# Binding a GerMN domain with a two-helix minibinder

How does a small protein cover a surface where nonpolar side chains lie among polar groups and positively charged arginines? It must shield the former from water while leaving the latter solvated or paired. That is the problem at this site on a GerMN domain-containing protein from Micrococcaceae.

The target sequence is: MDAENYGPAVYYVAIDDGGARGVRFGCNDSLVPVRGVAVPGDPLSVALGRLLETGMPVDSDAALYDALADSSLQYLSGYMSGSTAVVNLSGSLRPGGVCDIPRIQAQLTQTIVQASGASRAEIYVNGRTLTEALSVR

Our 71-residue starting binder is: SLEEEEEELEESKEWYKGLKENFKDFKEAFNRNGGIADPVQARILSESFEEFLEFYPLLLEEYREEVRRQQ

In silico complex, binder last:
């Protein structure tokens, strides 16, 4: 596949896949990149727009899971601080259970890092770190 | 409720168990590749451990508070 014809990677989960479809992480899941058609615009905004959009990914392989499906997040801003992408989100964050915590973290972090070229991401939801936001229930 | 906190503690064991398996995979691949790691795999593993270590004390404190409320 030619990278020039594909947009930024957006990451989803193959539950309990043990790394068969991607990088193993969390509760024995696989983190799976999905690329859509390239469109003009800032890659980070495009990637987060697709990830935070409600509904399942376009033309998804069977059994991909979106841990953000019950959440309603909006991308407010993003900027580079050195090699770190700082991303601010707003809205509601609704993990389904404890294993959704690493899923949400990985889906957001890896999508941001790949789209921005950063080495790491700092993610805020309603002014709190992502970890804090996931812990308030 | 106490039951909800107990369930979350039990689920956190699955997360920890997955972290151990992820690290085992990393060690095996690292050794197989002559001590060279895939940077994406290394980042995901590192971030997952960091997130668990940040999350777990908060979960445990919520459990302890709920136990106190029941008494």
């Amino acid at each position: 596949m030619d990278a020039e014809n594909y947009g930024p990677a957006v990451y989803y989960v193959a539950i309990d896949d043990g790394g068969a479809r991607g990088v193993r992480f969390g509760c024995n899941d696989s983190l799976v990149p999905v690329r859509g058609v390239a469109v003009p615009g800032d890659p980070l905004s495009v990637a987060l727009g697709r990830l935070l959009e409600t509904g399942m990914p376009v033309d998804s392989d069977a059994a991909l899971y979106d841990a953000l499906a019950d959440s309603s997040l909006q991308y407010l801003s993003g900027y580079m601080s050195g090699s770190t992408a700082v991303v601010n989100l707003s809205g509601s964050l609704r993990p389904g259970g404890v294993c959704d915590i690493p899923r949400i973290q990985a889906q957001l972090t890896q999508t941001i890092v790949q789209a921005s070229g950063a080495s790491r991401a700092e993610i805020y939801v309603n002014g709190r770190t992502l970890t804090e936001a996931l812990s308030v229930r | 409720s106490l039951e909800e906190e107990e369930e979350e503690l039990e689920e956190s064991k699955e997360w920890y168990k997955g972290l151990k398996e992820n690290f085992k995979d990393f060690k095996e691949a690292f050794n197989r590749n002559g001590g060279i790691a895939d940077p994406v795999q290394a980042r995901i593993l590192s971030e997952s451990f960091e997130e668990f270590l940040e999350f777990y004390p908060l979960l445990l404190e919520e459990y302890r508070e709920e136990v106190r409320r029941q008494q």

Every structure and change in binding here is computed, with nothing measured at the bench. Each candidate is made from, and compared with, the best design so far, called the template. Mutations are always in the binder.

1. Glu11Val + Ile44Tyr comes out far behind in the prediction. In the template, Glu11 on the first helix hydrogen-bonds to the backbone of target Val98, while Ile44 on the second rests against target Val23 and Gln110. The candidate cannot be placed reliably, so the lost polar group, the bulkier ring or both could be responsible.

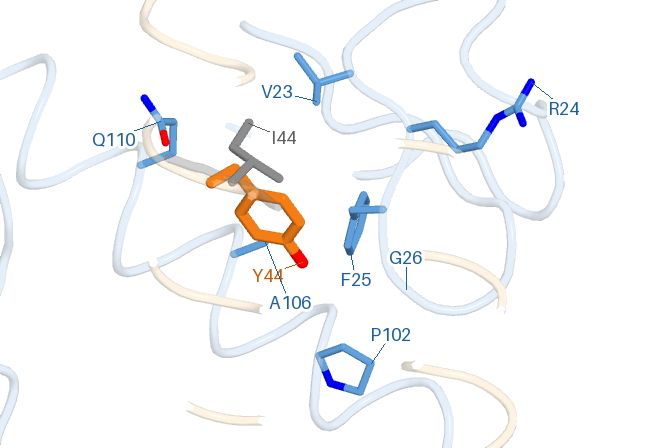
Ile44Tyr near target Val23, Phe25 and Gln110, with the old side chain gray, the new one orange and target residues blue. Throughout, dashed lines are the polar contacts of just the one model drawn; the discussion ignores those that don't recur across predictions.

2. With Trp15Gln + Asn22Gln, the modelled interaction gets much weaker, and no dependable pose emerges. Trp15 spans target Gly26, Cys27, Val98, Ile101 and Pro102, and Asn22 meets target Arg24 and Phe25. Glutamine probably cannot replace the broad indole ring, though the two effects are not separated.

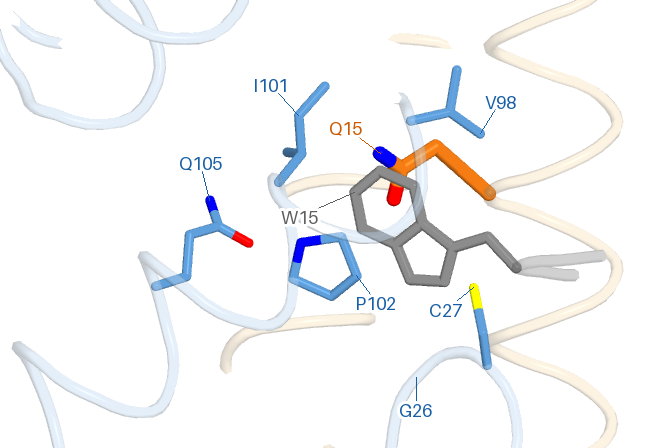
Trp15Gln among target Cys27, Val98, Ile101 and Pro102.

3. Phe55Gln sharply reduces predicted binding. The phenylalanine, on the second helix, lies against target Ile101, and without it the binder's placement is uncertain. A polar amide is presumably a poor partner for that hydrocarbon side chain.

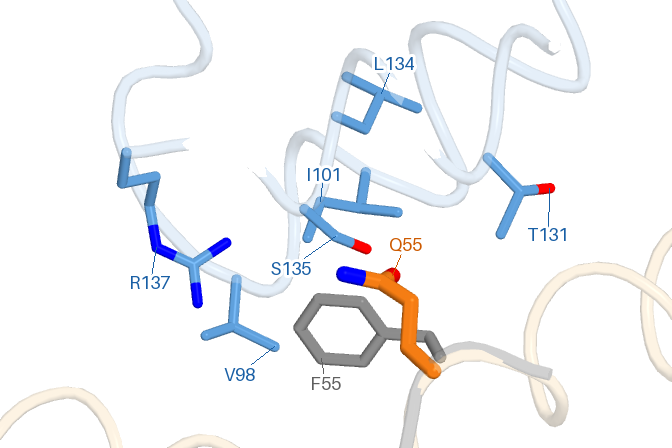
Phe55Gln laid onto the template's pose, near target Val98, Ile101 and Leu134.

4. Phe55Ile is predicted to impair binding severely, leaving no trustworthy pose. Isoleucine is still nonpolar, which suggests that the contact with target Ile101 also depends on the ring's reach or flat shape.

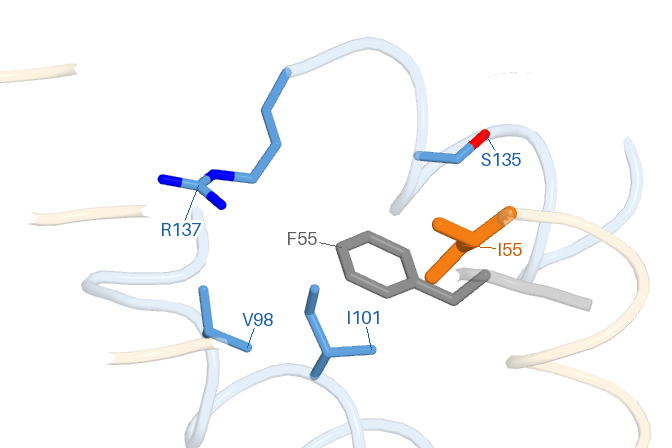
Phe55Ile beside target Val98, Ile101, Ser135 and Arg137.

5. For Glu14Lys + Glu21Phe, predicted affinity decreases greatly. On the first helix, Glu14 only grazes target Cys27 and Cys99, whereas Glu21 forms a salt bridge with target Arg24. Removing two acids and adding a base may suit this arginine-bearing site badly, but the new contacts are too uncertain to read.

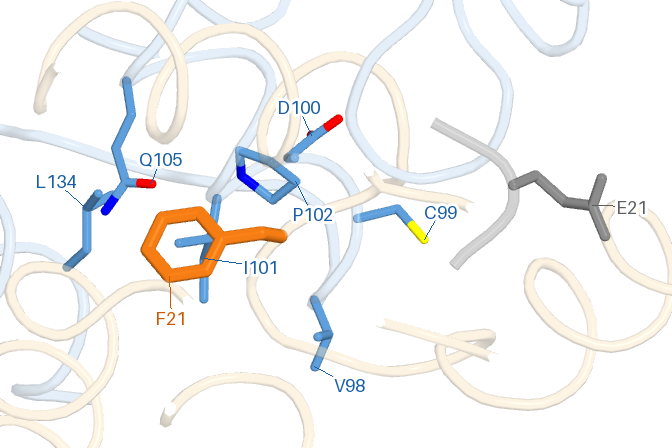
Glu21Phe laid onto the template's pose, with target Val98, Cys99 and Ile101 drawn.

6. Glu54Leu makes the modelled interaction far weaker. Glu54, on the second helix, hydrogen-bonds to target Thr131. A leucine side chain cannot do that, but without a reliable pose we cannot tell whether this is the cause.

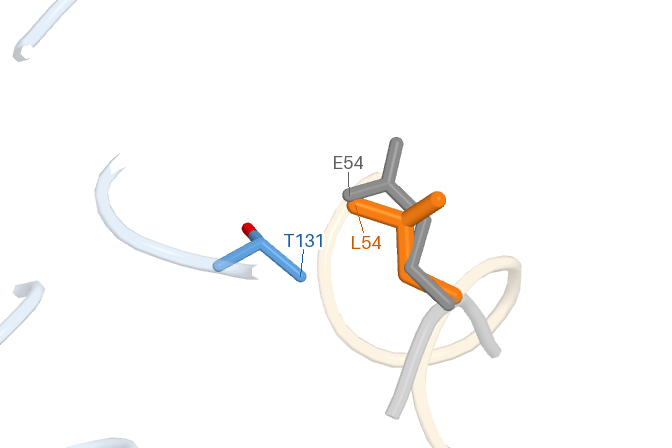
Glu54Leu beside target Thr131.

7. Trp15Ala falls far behind the template in the prediction, with no settled placement. This time the tryptophan changes alone. A methyl group cannot stretch from target Cys27 to Ile101 and Pro102, so the ring appears to be an anchor.

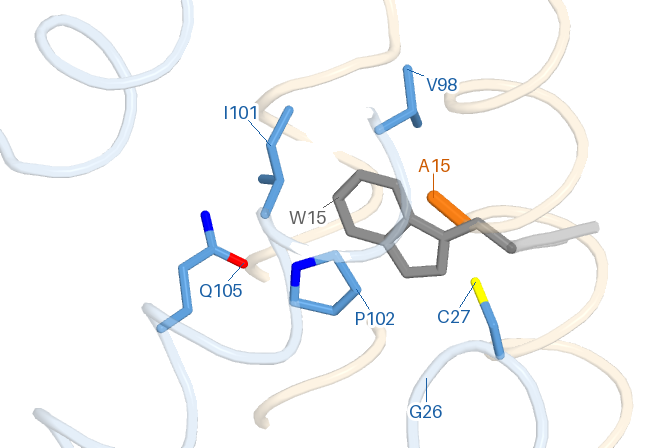
Trp15Ala laid onto the template's pose, among target Cys27, Val98, Ile101 and Pro102.

8. With Glu21Asp, predicted binding is greatly reduced and the pose becomes doubtful. The charge is preserved, but the side chain is one methylene shorter. The salt bridge to target Arg24 plausibly needs glutamate's reach.

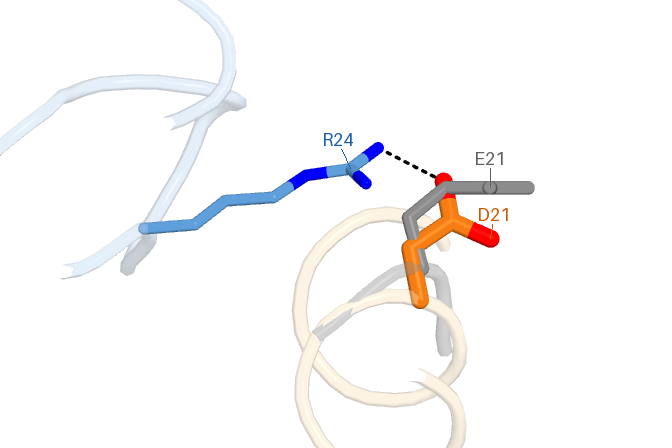
Glu21Asp beside target Arg24.

9. Glu54Ile brings a large increase in predicted affinity and becomes the template. Packing against target Thr131 replaces the hydrogen bond. Binder Phe55 also reaches Thr131 and binder Glu11 gains a backbone partner in target Cys99, although binder Leu58 leaves target Ser135. Since leucine fares so differently, shape probably matters: isoleucine branches nearer the backbone and may fit the threonine better.

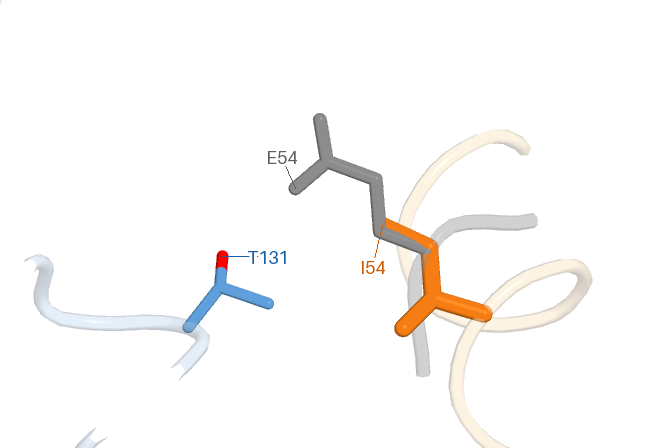
Glu54Ile beside target Thr131.

10. Asn22Met is predicted to improve binding, and we carry it forward. In the template, this first-helix asparagine touches target Arg24 and Phe25 and hydrogen-bonds to the latter's backbone. Methionine gives up the bond but keeps both neighbours. Its flexible, nonpolar chain likely suits the aromatic ring and the arginine's hydrocarbon stem.

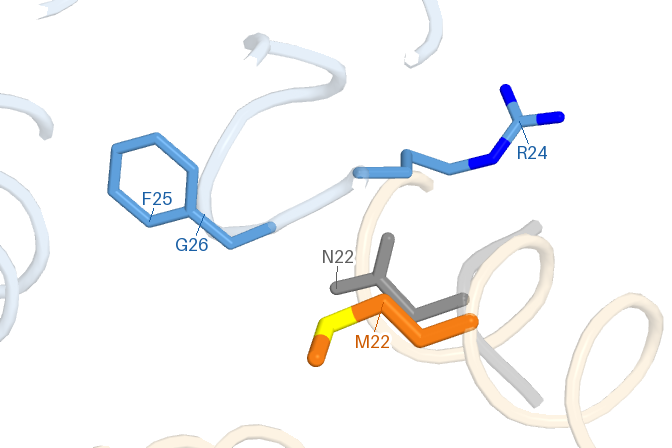
Asn22Met near target Arg24, Phe25 and Gly26.

11. Arg43Gly + Phe55Asp leaves the modelled interaction much weaker, with no credible pose. Arg43, on the second helix, hydrogen-bonds to target Gln110, and Phe55 by now contacts target Ile101, Thr131, Leu134 and Ser135. Losing the ring fits the earlier results at position 55, though glycine may also loosen the helix.

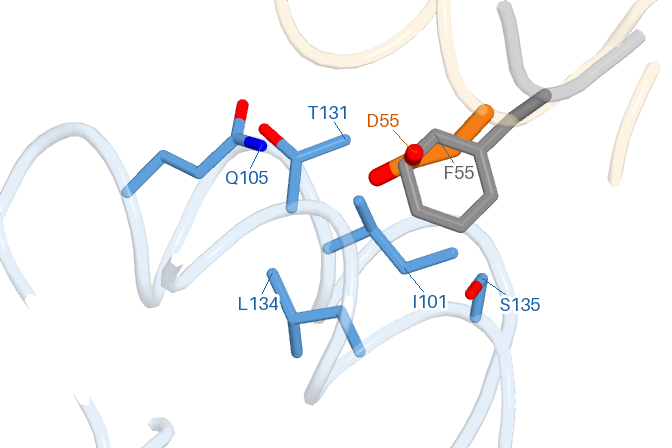
Phe55Asp laid onto the template's pose, near target Ile101, Thr131, Leu134 and Ser135.

12. Arg43Thr + Leu59Asp lowers predicted affinity steeply. Threonine loses the hydrogen bond to target Gln110 and only skims the surface. Farther along the second helix, Leu59 covers target Val98, whereas aspartate finds no lasting partner. Either loss could matter.

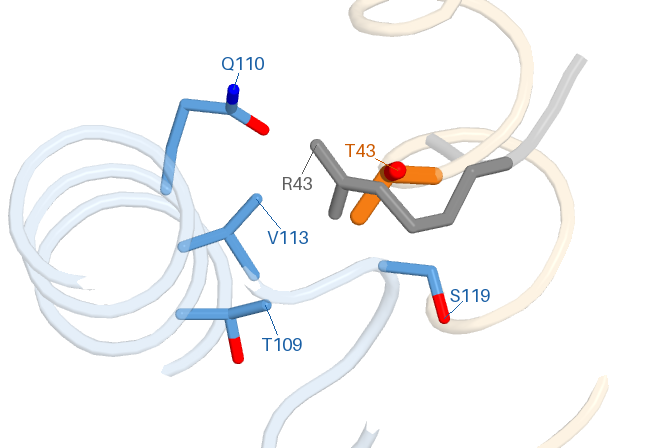
Arg43Thr near target Thr109, Gln110, Val113 and Ser119.

13. Glu5Leu + Arg43Gln comes out ahead in the prediction, and both mutations enter the template. Gln43 trades the bond to target Gln110 for one to the backbone of target Ala121, and nestles against target Thr109 and Arg120. Position 5 goes from no stable contact to brushing target Arg137. The contacts point toward the glutamine, but neither mutation is tested alone.

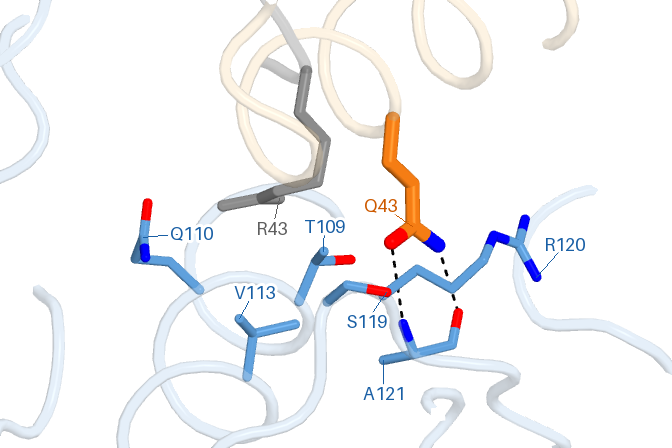
Arg43Gln among target Thr109, Gln110, Arg120 and Ala121.

14. With Pro39Leu + Gln43Lys, predicted binding is much reduced. Pro39, early in the second helix, sits against target Ser119, a contact leucine does not hold. Lysine bonds to that serine's backbone but gives up target Thr109, Arg120 and Ala121. Neighbouring contacts shift too, suggesting that the pair reseats this end of the helix.

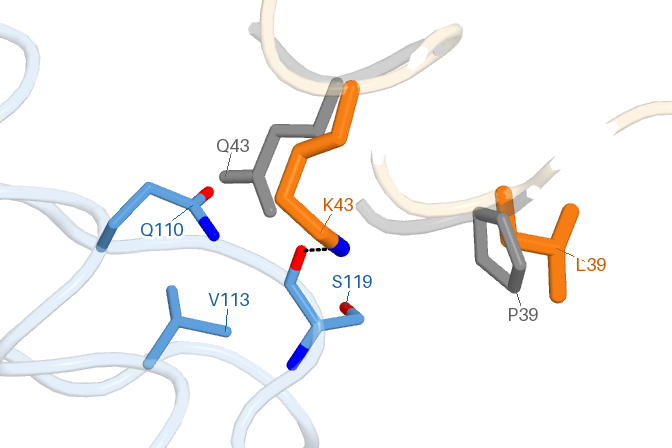
Pro39Leu + Gln43Lys near target Gln110, Val113 and Ser119, with the old binder laid onto the new pose.

15. Gly18Ser + Ile54Ala is predicted to impair binding. Where Gly18 hardly meets target Gly26, serine hydrogen-bonds to the backbone of target Gly26 and Asn28 and touches Cys27. Meanwhile, alanine retains little of the packing that Ile54 now makes with target Ser135, and binder Glu21 loses its salt bridge. These losses may outweigh the new bonds, and serine's own effect remains unknown.

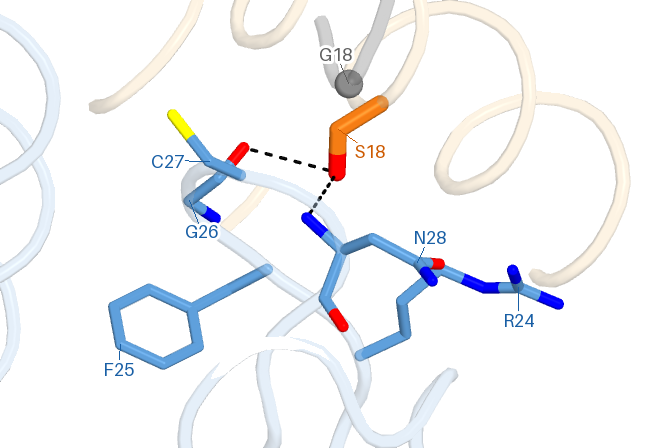
Gly18Ser beside target Gly26, Cys27 and Asn28.

16. Met22Arg greatly weakens the modelled interaction. Like methionine, arginine lies against target Phe25, but it also brings a positive charge close to target Arg24. Repulsion is the likely explanation.

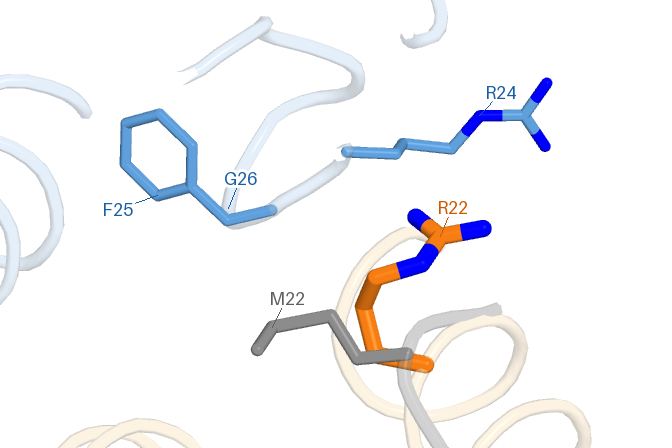
Met22Arg near target Arg24, Phe25 and Gly26.

17. For Glu8Phe + Ser12Leu, predicted affinity decreases. On the first helix, phenylalanine preserves Glu8's contact with target Val98 but forfeits its salt bridge to target Arg137. Position 12 only grazes Val98 before and after. The extra nonpolar bulk seems to offer too little in exchange for the charge pair.

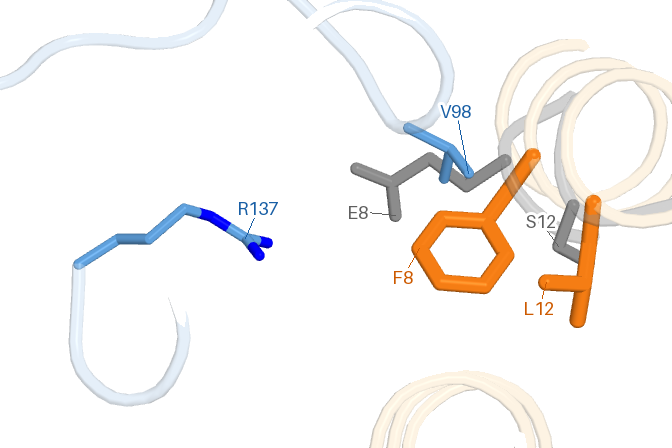
Glu8Phe + Ser12Leu beside target Val98 and Arg137.

The best design overall is candidate 13, which carries Glu5Leu + Asn22Met + Arg43Gln + Glu54Ile. It comes out far ahead of the start in the prediction, with a confidently modelled interface.

Its sequence is: SLEELEEELEESKEWYKGLKEMFKDFKEAFNRNGGIADPVQAQILSESFEEFLIFYPLLLEEYREEVRRQQ

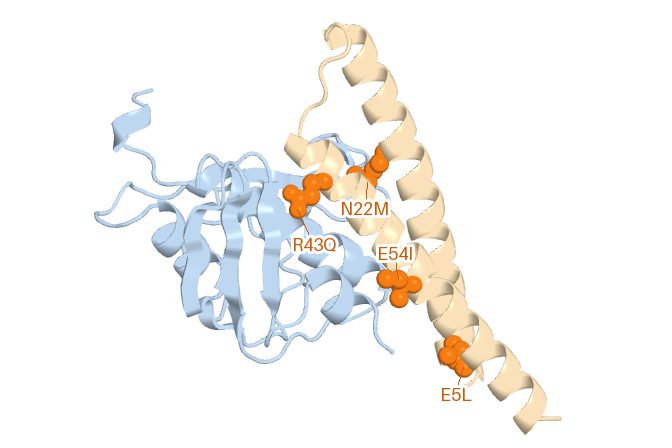
The final complex, with the target pale blue, the binder pale orange and side chains that differ from the start as orange spheres.

So what does this target want? The predictions favor two aromatic anchors on the binder, Trp15 and Phe55, over the nonpolar patch around target Val98 and Ile101. They also favor methionine at binder position 22, against target Phe25, and isoleucine at 54, near target Thr131 and Ser135.

Around these, the preferred design pairs acids with arginines: binder Glu21 and Asp25 with target Arg24, Glu47 with target Arg120, and Glu8 and Glu62 with target Arg137. Binder Glu11 and Gln43 hydrogen-bond to the target's backbone, though their value is seen only through paired mutations.

The predictions argue against removing either aromatic anchor, shortening Glu21, or placing a positive charge beside target Arg24. They also caution against treating similar side chains as interchangeable, since at position 54 leucine and isoleucine send predicted binding in opposite directions.